# Fitting an antibody to A-type ATP synthase subunit F

How does an antibody hold a surface crowded with lysines, arginines and glutamates, whose charges water already accommodates well? This site on A-type ATP synthase subunit F poses that problem. All structures and outcomes here are computed by a predictive model, with nothing measured at the bench.

Target: MRVALVADFDTAIGFKLAGLKEVYAVTDGRQAEEVINKLTKNAEIGIIIITESLANQIRQYIKEKLYERLIPIIVEIPDKKWAPTAMEFIKDIVKRTIGIELLIG

Starting antibody: VH: QVQLQQPGAELVQPGTSVRLSCKASGYTFTNHALHWVKQRPGQGLEWIGEIVPRDDDTNYNEKFKTKATLTVDKSSSTAYMQLSSLTSEDSAVYYCTRMITLEDDLAYWGQGTLVTVSA VL: DIQMTQSPASLSASVGETVTITCRASGNVGIFVAWYQQKQGKSPQLLVYNANLLGDGVPSRFSGSESGTQYSLKINSLQPEDFGSYYCQHDFLNLSTFGSGTKLELK

Modelled complex:
């Protein structure tokens, strides 16, 4: 099971530097929806992390297409500058939410 | 080893239908979408469509929506494409393929099935 | 409906030369462009995905790039095994389209 992030460029860079492999920098909700649509076709992605501002832009898509699925689980995170400890924060959120330990390379 | 096994050839009559198979092995069949691609002799590649085996979701190139029907049999890890109302324009090699979606993933192609529509 | 306009349709080159093949998308497909090589009588093989990432085992003489809606495949120092056909492909919003192809022939 793998984790992907869909976020603005600055957030994406922060998580990429912290070691997350599947990181997608997007500029708006249209691009976010496209990336999520492609990611959901691969069952190895179990969790998609998205920033709140992007999630708000595609709220209808999330409700209609993603909430009825068991996988992937959508995790929304705040729009803020993420420190090098971003991966520990994500692991904690995922553990509390679904009890699955992340496989981070 | 990941393999997509396709029969080598099918000889069929105009106006009939044919069902092409693609047997997947070496990976969890329900984890990846499979795509179908047409190539007429001496011509380029045409995307026909895709199927997501987990939920049977399909997406088709509009050109092929009435020509091709994609299905899967999860119990045999086999994808199928039925081509209907065959004409000479359907004579081609048809590939099934698992296209890359993640950075650590690999792309795989079947060897293709040559369909010949002859009188 | 997004089209991939691939050029040139054919290209003659010598071993050791550097060549570039281009595709232009008629709309924004982002990074979701791939390049394939097909040798005569064989299945296509992936060279580049996500515009500029090399497929596994692909020699480093191949590289992909993007600028706006234009995507390029560059082959440095051609080898004898590089002659064949090349296709770009986009994958956007549940649709995919291949370019028309480029036949790379020995001069």
């Amino acid at each position: 099971m793998r984790v992907a992030l869909v976020a603005d460029f600055d957030t994406a860079i922060g998580f990429k530097l912290a070691g997350l492999k599947e990181v997608y920098a997007v500029t708006d909700g249209r691009q976010a929806e496209e990336v999520i649509n492609k990611l959901t076709k691969n069952a190895e992605i179990g969790i998609i992390i998205i920033t709140e501002s992007l999630a708000n832009q595609i709220r209808q898509y999330i409700k209609e297409k993603l909430y009825e699925r068991l996988i992937p689980i959508i995790v929304e995170i705040p729009d803020k500058k993420w420190a090098p400890t971003a991966m520990e924060f994500i692991k904690d959120i995922v553990k509390r939410t679904i009890g699955i330990e992340l496989l981070i390379g | 080893q990941v393999q997509l096994q396709q029969p080598g050839a099918e000889l069929v009559q105009p106006g009939t239908s044919v069902r092409l198979s693609c047997k997947a092995s070496g990976y969890t069949f329900t984890n990846h979408a499979l795509h179908w691609v047409k190539q007429r002799p001496g011509q380029g590649l045409e995307w026909i469509g895709e199927i997501v085996p987990r939920d049977d979701d399909t997406n088709y190139n509009e050109k092929f929506k009435t020509k091709a029907t994609l299905t899967v049999d999860k119990s045999s890890s086999t994808a199928y494409m039925q081509l209907s109302s065959l004409t000479s324009e359907d004579s081609a090699v048809y590939y099934c393929t698992r296209m890359i979606t993640l950075e650590d993933d690999l792309a795989y192609w079947g060897q293709g099935t040559l369909v010949t529509v002859s009188a | 409906d997004i089209q991939m306009t691939q050029s040139p349709a054919s290209l003659s080159a010598s071993v050791g030369e550097t060549v570039t093949i281009t595709c232009r998308a008629s709309g924004n497909v982002g990074i979701f462009v791939a390049w394939y090589q097909q040798k005569q009588g064989k299945s296509p093989q992936l060279l580049v995905y996500n515009a500029n990432l090399l497929g596994d085992g692909v020699p480093s003489r191949f590289s992909g790039s993007e600028s706006g809606t234009q995507y390029s495949l560059k082959i440095n120092s051609l080898q004898p095994e590089d002659f064949g056909s090349y296709y770009c492909q986009h994958d956007f919003l549940n649709l995919s389209t291949f370019g028309s192809g480029t036949k790379l022939e020995l001069k």

Antibody residues carry HC (heavy chain) or LC (light chain); unprefixed residues are the target's. Numbering is sequential along each chain. Each candidate is built from and compared with the template, the best design so far.

## 1. HC Thr101→Val, LC Asn52→Lys

HC Thr101 hydrogen-bonds to Asn42, while LC Asn52 has no steady partner. What follows from losing a hydroxyl and adding a charge?

Prediction: The modelled interaction gets weaker, and no reliable pose emerges. The lost hydrogen bond may matter, but neither mutation is isolated.

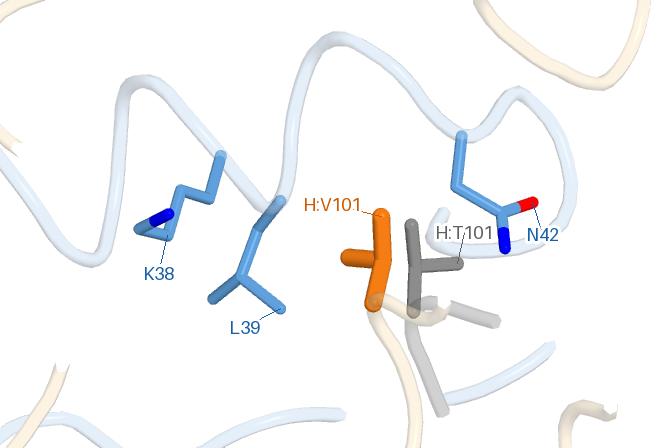
HC Thr101→Val near Lys38, Leu39 and Asn42, with the old side chain gray, the new orange and target residues blue. Only one of the repeated predictions is pictured each time, with dashes for its possible hydrogen bonds; only those that persist from model to model count as bonds in the text.

## 2. HC Leu102→Ile, LC Asp91→Gly

HC Leu102 rests against Arg2, Glu22, Asn42 and Ile45; LC Asp91 forms a salt bridge with Lys38. What if one is reshaped and the other trimmed?

Prediction: The modelled interaction becomes much weaker, its geometry uncertain. Leaving Lys38 unpaired is a plausible cause, as is isoleucine's different branching.

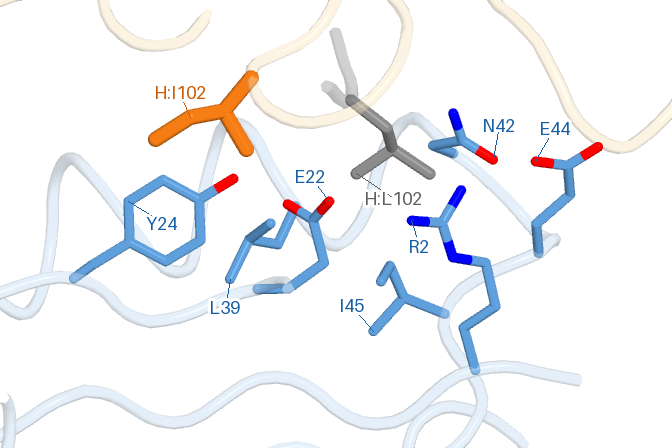
HC Leu102→Ile, overlaid on the template's pose, near Arg2, Glu22 and Ile45.

## 3. HC Thr30→Gln, Leu102→Gln, Asp104→Trp, Asp105→Asn

HC Thr30 grazes Ala43, HC Leu102 touches Ile45 and its neighbours, HC Asp104 pairs with Arg2 and Lys21, and HC Asp105 brushes Asn42. How does this redistribution of polarity fare?

Prediction: A much weaker modelled interaction results, without a dependable structure. Lost hydrophobic contact and lost salt bridges could both contribute.

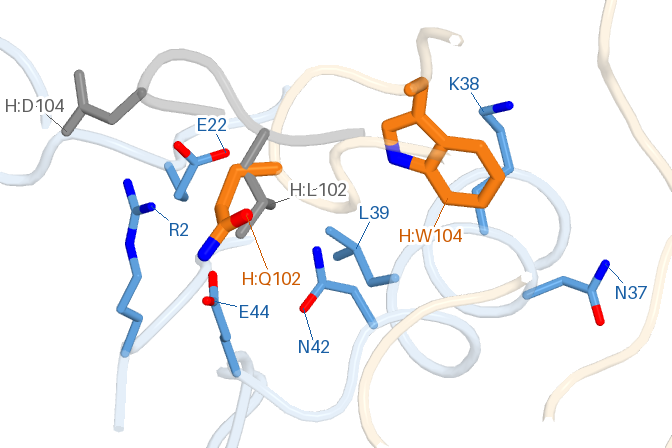
HC Leu102→Gln and HC Asp104→Trp, overlaid on the template's pose, near Arg2, Glu22 and Asn42.

## 4. HC Glu50→Arg, Asp57→Lys, Leu102→Lys; LC Leu93→Gly

HC Glu50 pairs with Lys41, HC Leu102 lies between Arg2 and Glu22, LC Leu93 skims Glu34, and HC Asp57 lacks a regular contact. What does a more positive surface do?

Prediction: It weakens the modelled interaction. Placement is uncertain, though HC Arg50 might repel Lys41.

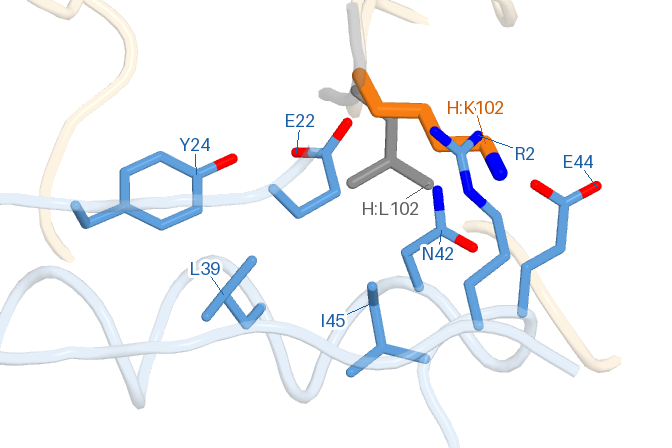
HC Leu102→Lys, overlaid on the template's pose, near Arg2, Glu22 and Glu44.

## 5. LC Asn94→Asp

This amide, in the third light-chain loop, hydrogen-bonds to Asn37 and Lys41. Does a negative charge make a difference?

Prediction: The modelled interaction is about unchanged, and the template stays. Aspartate keeps the Asn37 bond and forms a salt bridge with Lys41, while HC Asp105 approaches the like-charged Glu44. Repulsion or the cost of shedding water may offset the bridge.

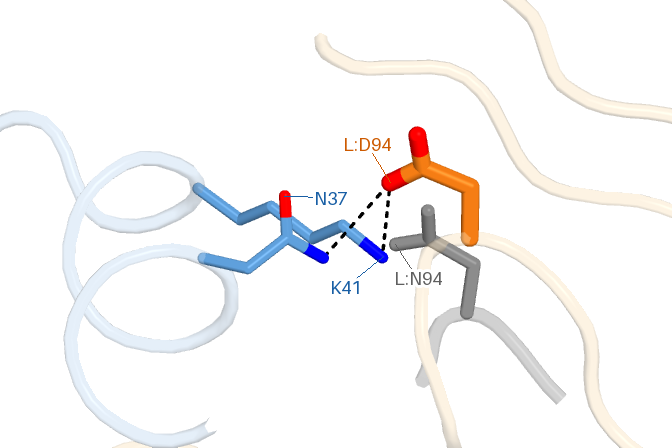
LC Asn94→Asp beside Asn37 and Lys41.

## 6. HC Asp55→Gly, LC Asn94→Lys

HC Asp55 pairs with Arg69. What if that acid goes, and lysine replaces the amide serving Asn37 and Lys41?

Prediction: The modelled interaction weakens sharply, with no trustworthy pose. A positive charge beside Lys41 is suspect, although the glycine may contribute.

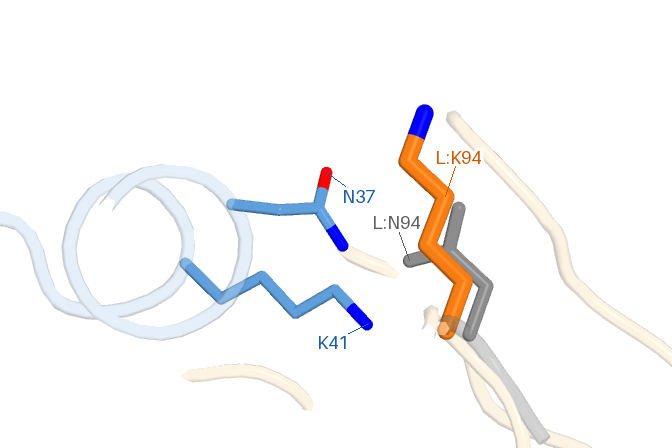
LC Asn94→Lys, overlaid on the template's pose, beside Asn37 and Lys41.

## 7. HC Asp55→His, Thr101→Val; LC Asp91→Asn, Leu93→Arg

HC Asp55 and LC Asp91 pair with Arg69 and Lys38 respectively, HC Thr101 bonds to Asn42, and LC Leu93 skims Glu34. What comes of exchanging all four?

Prediction: The modelled interaction gets stronger, making this the template. HC Val101 lies against Lys38, which LC Asn91 hydrogen-bonds. LC Arg93 makes a backbone hydrogen bond with Glu34 despite nearby Arg30, and HC His55 only grazes Thr40 and Arg69. Covering Lys38's hydrocarbon stem may help, but the same valine appears in candidate 1, so credit belongs to the combination.

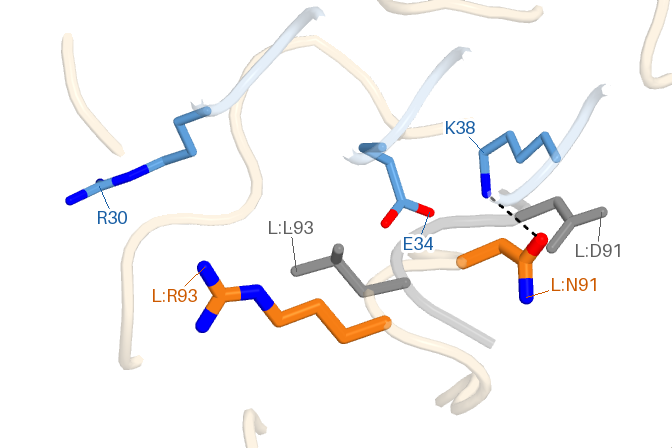
LC Asp91→Asn and LC Leu93→Arg with Arg30, Glu34 and Lys38.

## 8. HC Asp104→Leu, LC Phe32→Trp

HC Asp104 pairs with Arg2 but sits near Glu22; LC Phe32 covers the helical Glu34, Val35 and Lys38. How is extra hydrophobic bulk received?

Prediction: The modelled interaction is far weaker and the pose unresolved. Arg2 may miss its partner, or tryptophan may crowd the helix.

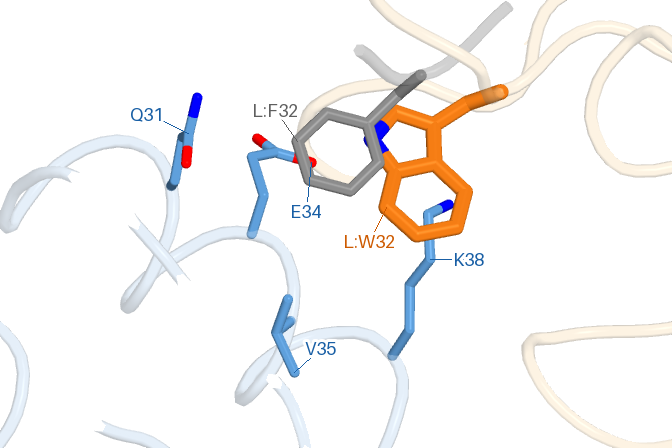
LC Phe32→Trp with Gln31, Glu34, Val35 and Lys38.

## 9. HC Val52→Gln

This valine, in the second heavy-chain loop, leans on Lys41. What does a longer, polar side chain do?

Prediction: Alone, it greatly weakens the modelled interaction. No convincing arrangement appears, but Lys41's stem probably suits a compact, nonpolar neighbour.

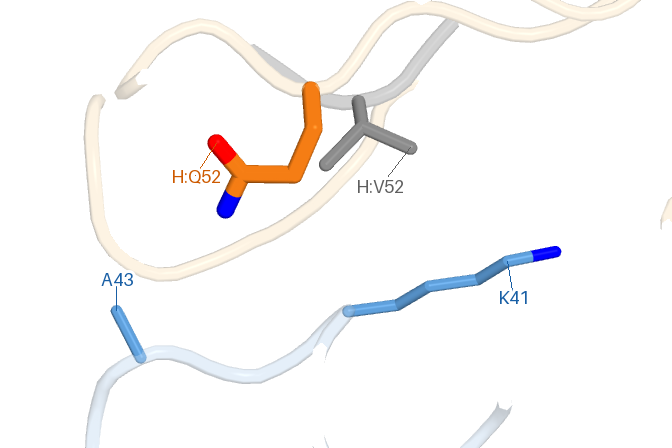
HC Val52→Gln near Lys41 and Ala43.

## 10. LC Asn91→Asp

LC Asn91 hydrogen-bonds to Lys38. Does restoring the original charge matter?

Prediction: The modelled interaction strengthens, and aspartate joins the template. It keeps the backbone hydrogen bond and regains the Lys38 salt bridge, while HC Leu102 adds contact with Val35. Charge pairing likely explains the gain, suggesting that candidate 7 advances despite its asparagine.

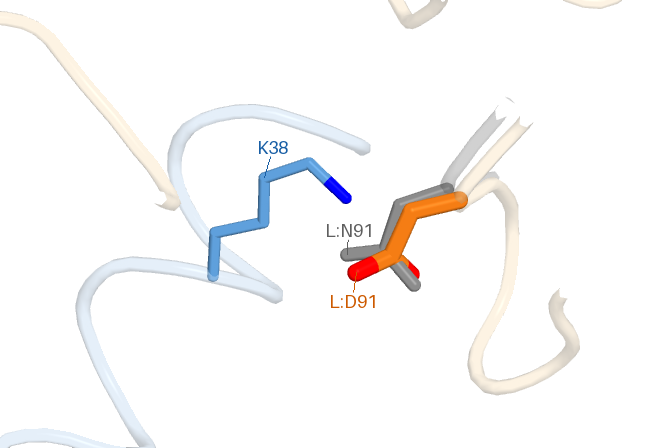
LC Asn91→Asp beside Lys38.

## 11. HC Leu102→Ser; LC Ile31→Gln, Asp91→Phe, Asn94→Gly

HC Leu102 now touches Tyr24, Val35, Lys38 and Leu39. LC Ile31 brushes Gln31, LC Asp91 pairs with Lys38, and LC Asn94 bonds to Asn37 and Lys41. What happens when all are replaced?

Prediction: The modelled interaction gets much weaker, with no settled pose. Both lysines lose polar partners, a plausible cost, though blame cannot be apportioned.

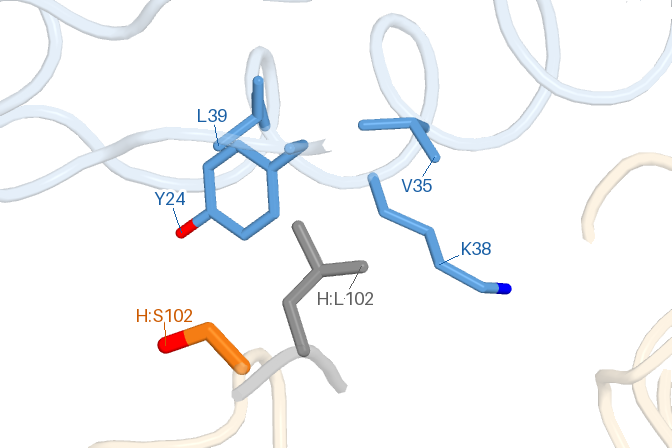
HC Leu102→Ser, overlaid on the template's pose, near Tyr24, Val35, Lys38 and Leu39.

## 12. LC Phe92→Leu

This ring lies against Arg30 and Glu34. How does a smaller hydrophobe compare?

Prediction: The modelled interaction is weaker. Leucine reaches only Glu34, and HC Asn31 leaves Asn42 and Glu44, taking over HC Thr30's backbone bond to Ala43. Reduced helix coverage may be responsible in this template.

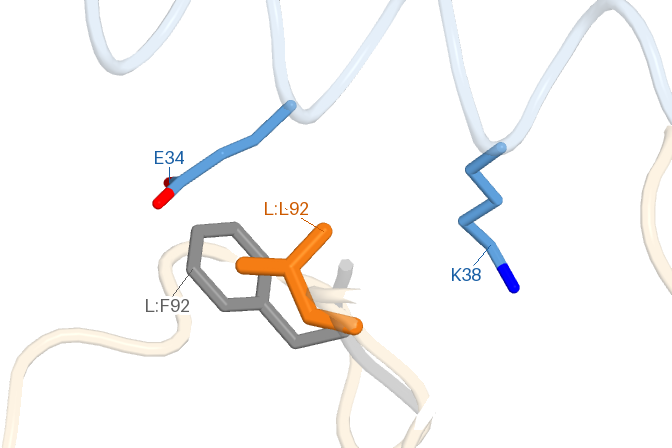
LC Phe92→Leu near Glu34 and Lys38, with the old binder overlaid on the new pose.

## 13. HC Arg54→Thr, LC Phe32→Ile

HC Arg54 hydrogen-bonds to the backbones of Thr40, Asn42 and Ile71 and touches Ala43; LC Phe32 covers Gln31, Glu34 and Lys38. What do shorter, branched replacements bring?

Prediction: A far weaker modelled interaction. The pose shifts, with HC Thr54 touching Ala43 and Ile71 without those bonds, and LC Ile32 retaining only Lys38. Both replacements probably lack reach.

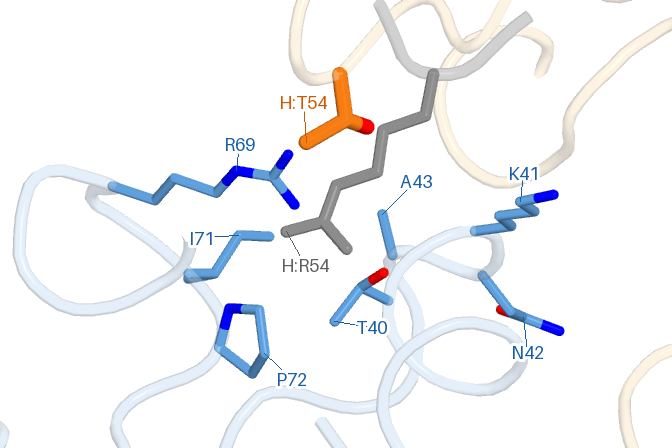
HC Arg54→Thr with Thr40, Asn42, Ala43 and Ile71.

## 14. HC Val52→Ile, His55→Asp, Leu106→Glu; LC Arg93→Leu

HC Val52 touches Lys41, HC His55 now hydrogen-bonds to Arg69, LC Arg93 bonds to Glu34, and HC Leu106 has no consistent target contact. How do two reversions combine with two new mutations?

Prediction: The modelled interaction weakens greatly. Without a credible pose, contacts cannot say why.

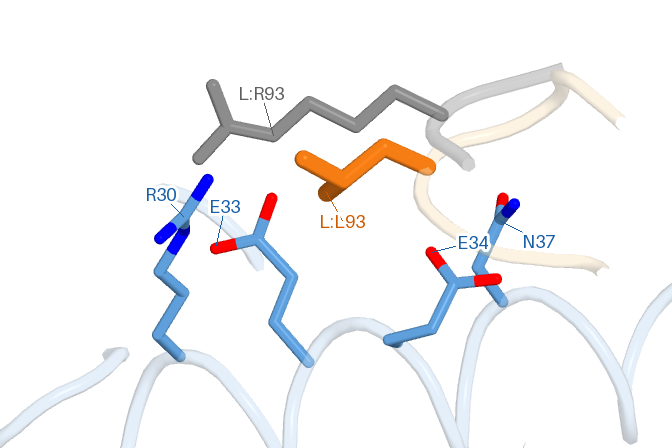
LC Arg93→Leu with Arg30, Glu33, Glu34 and Asn37.

## 15. LC Gly30→Leu, Phe92→Leu

LC Gly30 makes no lasting contact; LC Phe92 touches Arg30 and Glu34. What if both become leucine?

Prediction: The modelled interaction gets stronger, and both enter the template. In a shifted pose, LC Leu30 meets Gln31, LC Leu92 touches Glu34, and HC His32 hydrogen-bonds to Glu44. Since LC Phe92→Leu alone is unfavorable, LC Leu30 appears to make the difference, perhaps by extending helix coverage.

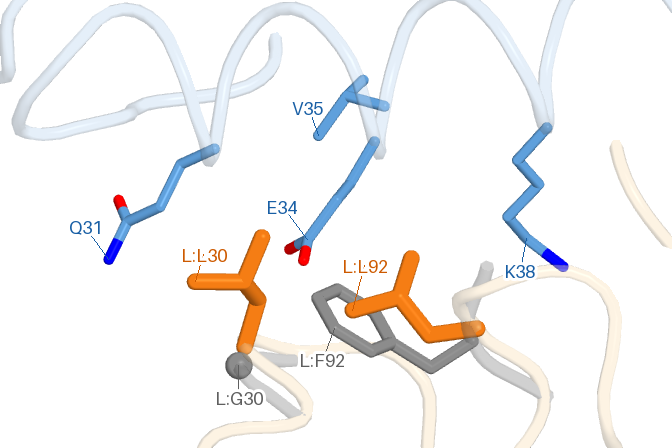
LC Gly30→Leu and LC Phe92→Leu near Gln31 and Glu34, with the old binder overlaid on the new pose.

## 16. LC Asn94→Arg

The amide still bonds to Asn37 and Lys41. Can a longer hydrogen-bond donor serve?

Prediction: The modelled interaction becomes much weaker. Arginine loses both bonds and approaches the positive Lys65, while HC Val52 leaves Lys41. These costs apparently outweigh new heavy-chain contacts with Lys41 and Asn42.

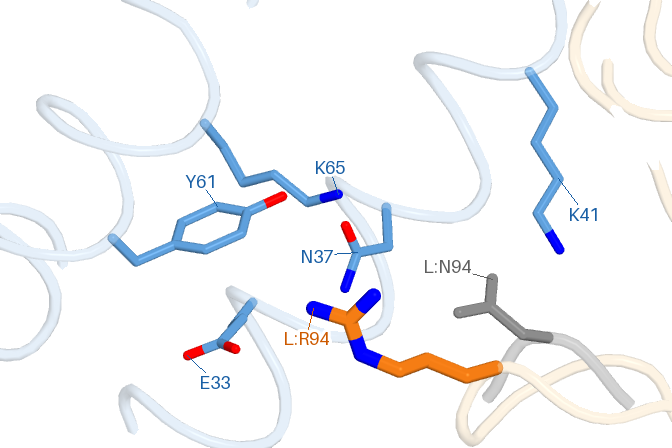
LC Asn94→Arg with Asn37, Lys41 and Lys65.

## 17. HC Leu102→Tyr

In this template, HC Leu102 again nestles against Arg2, Glu22, Asn42 and Ile45. What does an aromatic ring change?

Prediction: The modelled interaction holds roughly steady, so leucine stays. Tyrosine keeps those contacts and adds Glu44, suggesting room for bulk but little reward.

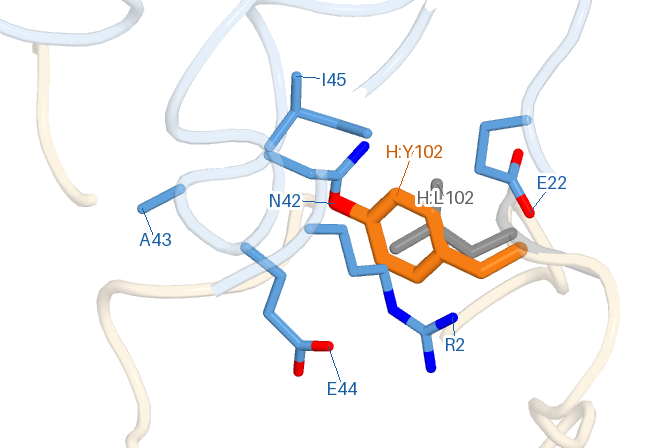
HC Leu102→Tyr with Arg2, Glu22, Asn42, Glu44 and Ile45.

## What does this target want?

Candidate 15 is best overall, carrying HC Asp55→His and Thr101→Val with LC Gly30→Leu, Phe92→Leu and Leu93→Arg. Its modelled interaction is much stronger than the starting antibody's, though confidence in the interface is moderate.

Final antibody: VH: QVQLQQPGAELVQPGTSVRLSCKASGYTFTNHALHWVKQRPGQGLEWIGEIVPRHDDTNYNEKFKTKATLTVDKSSSTAYMQLSSLTSEDSAVYYCTRMIVLEDDLAYWGQGTLVTVSA VL: DIQMTQSPASLSASVGETVTITCRASGNVLIFVAWYQQKQGKSPQLLVYNANLLGDGVPSRFSGSESGTQYSLKINSLQPEDFGSYYCQHDLRNLSTFGSGTKLELK

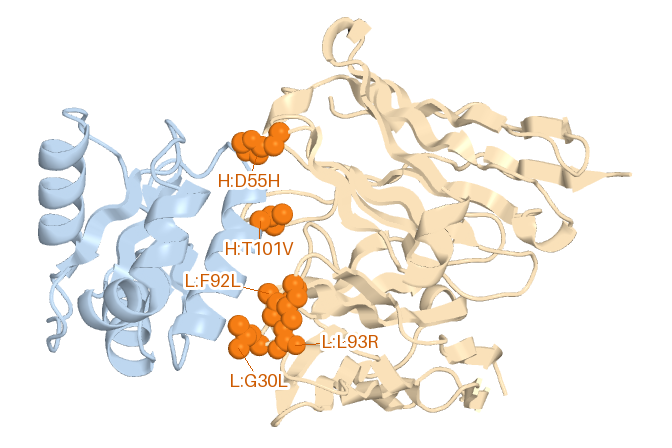
The final complex, with the target pale blue, the antibody pale orange and mutated side chains as orange spheres.

The predictions favor treating Lys38 and Lys41 as charged tips on greasy stems. Lys38 takes an acid at LC 91 and the ring of LC Phe32. Lys41 takes HC Glu50, compact HC Val52, and asparagine or aspartate at LC 94. Single mutations support the choices at LC 91, LC 94 and HC 52 most directly.

Around that core, they favor leucine at LC 30 against Gln31 and leucine or tyrosine at HC 102. Evidence for keeping HC Glu50, HC Arg54, HC Asp104 and LC Phe32 comes only from combined mutations. They argue against positive charge at LC 94, glutamine at HC 52, and stripping either lysine of its polar partners.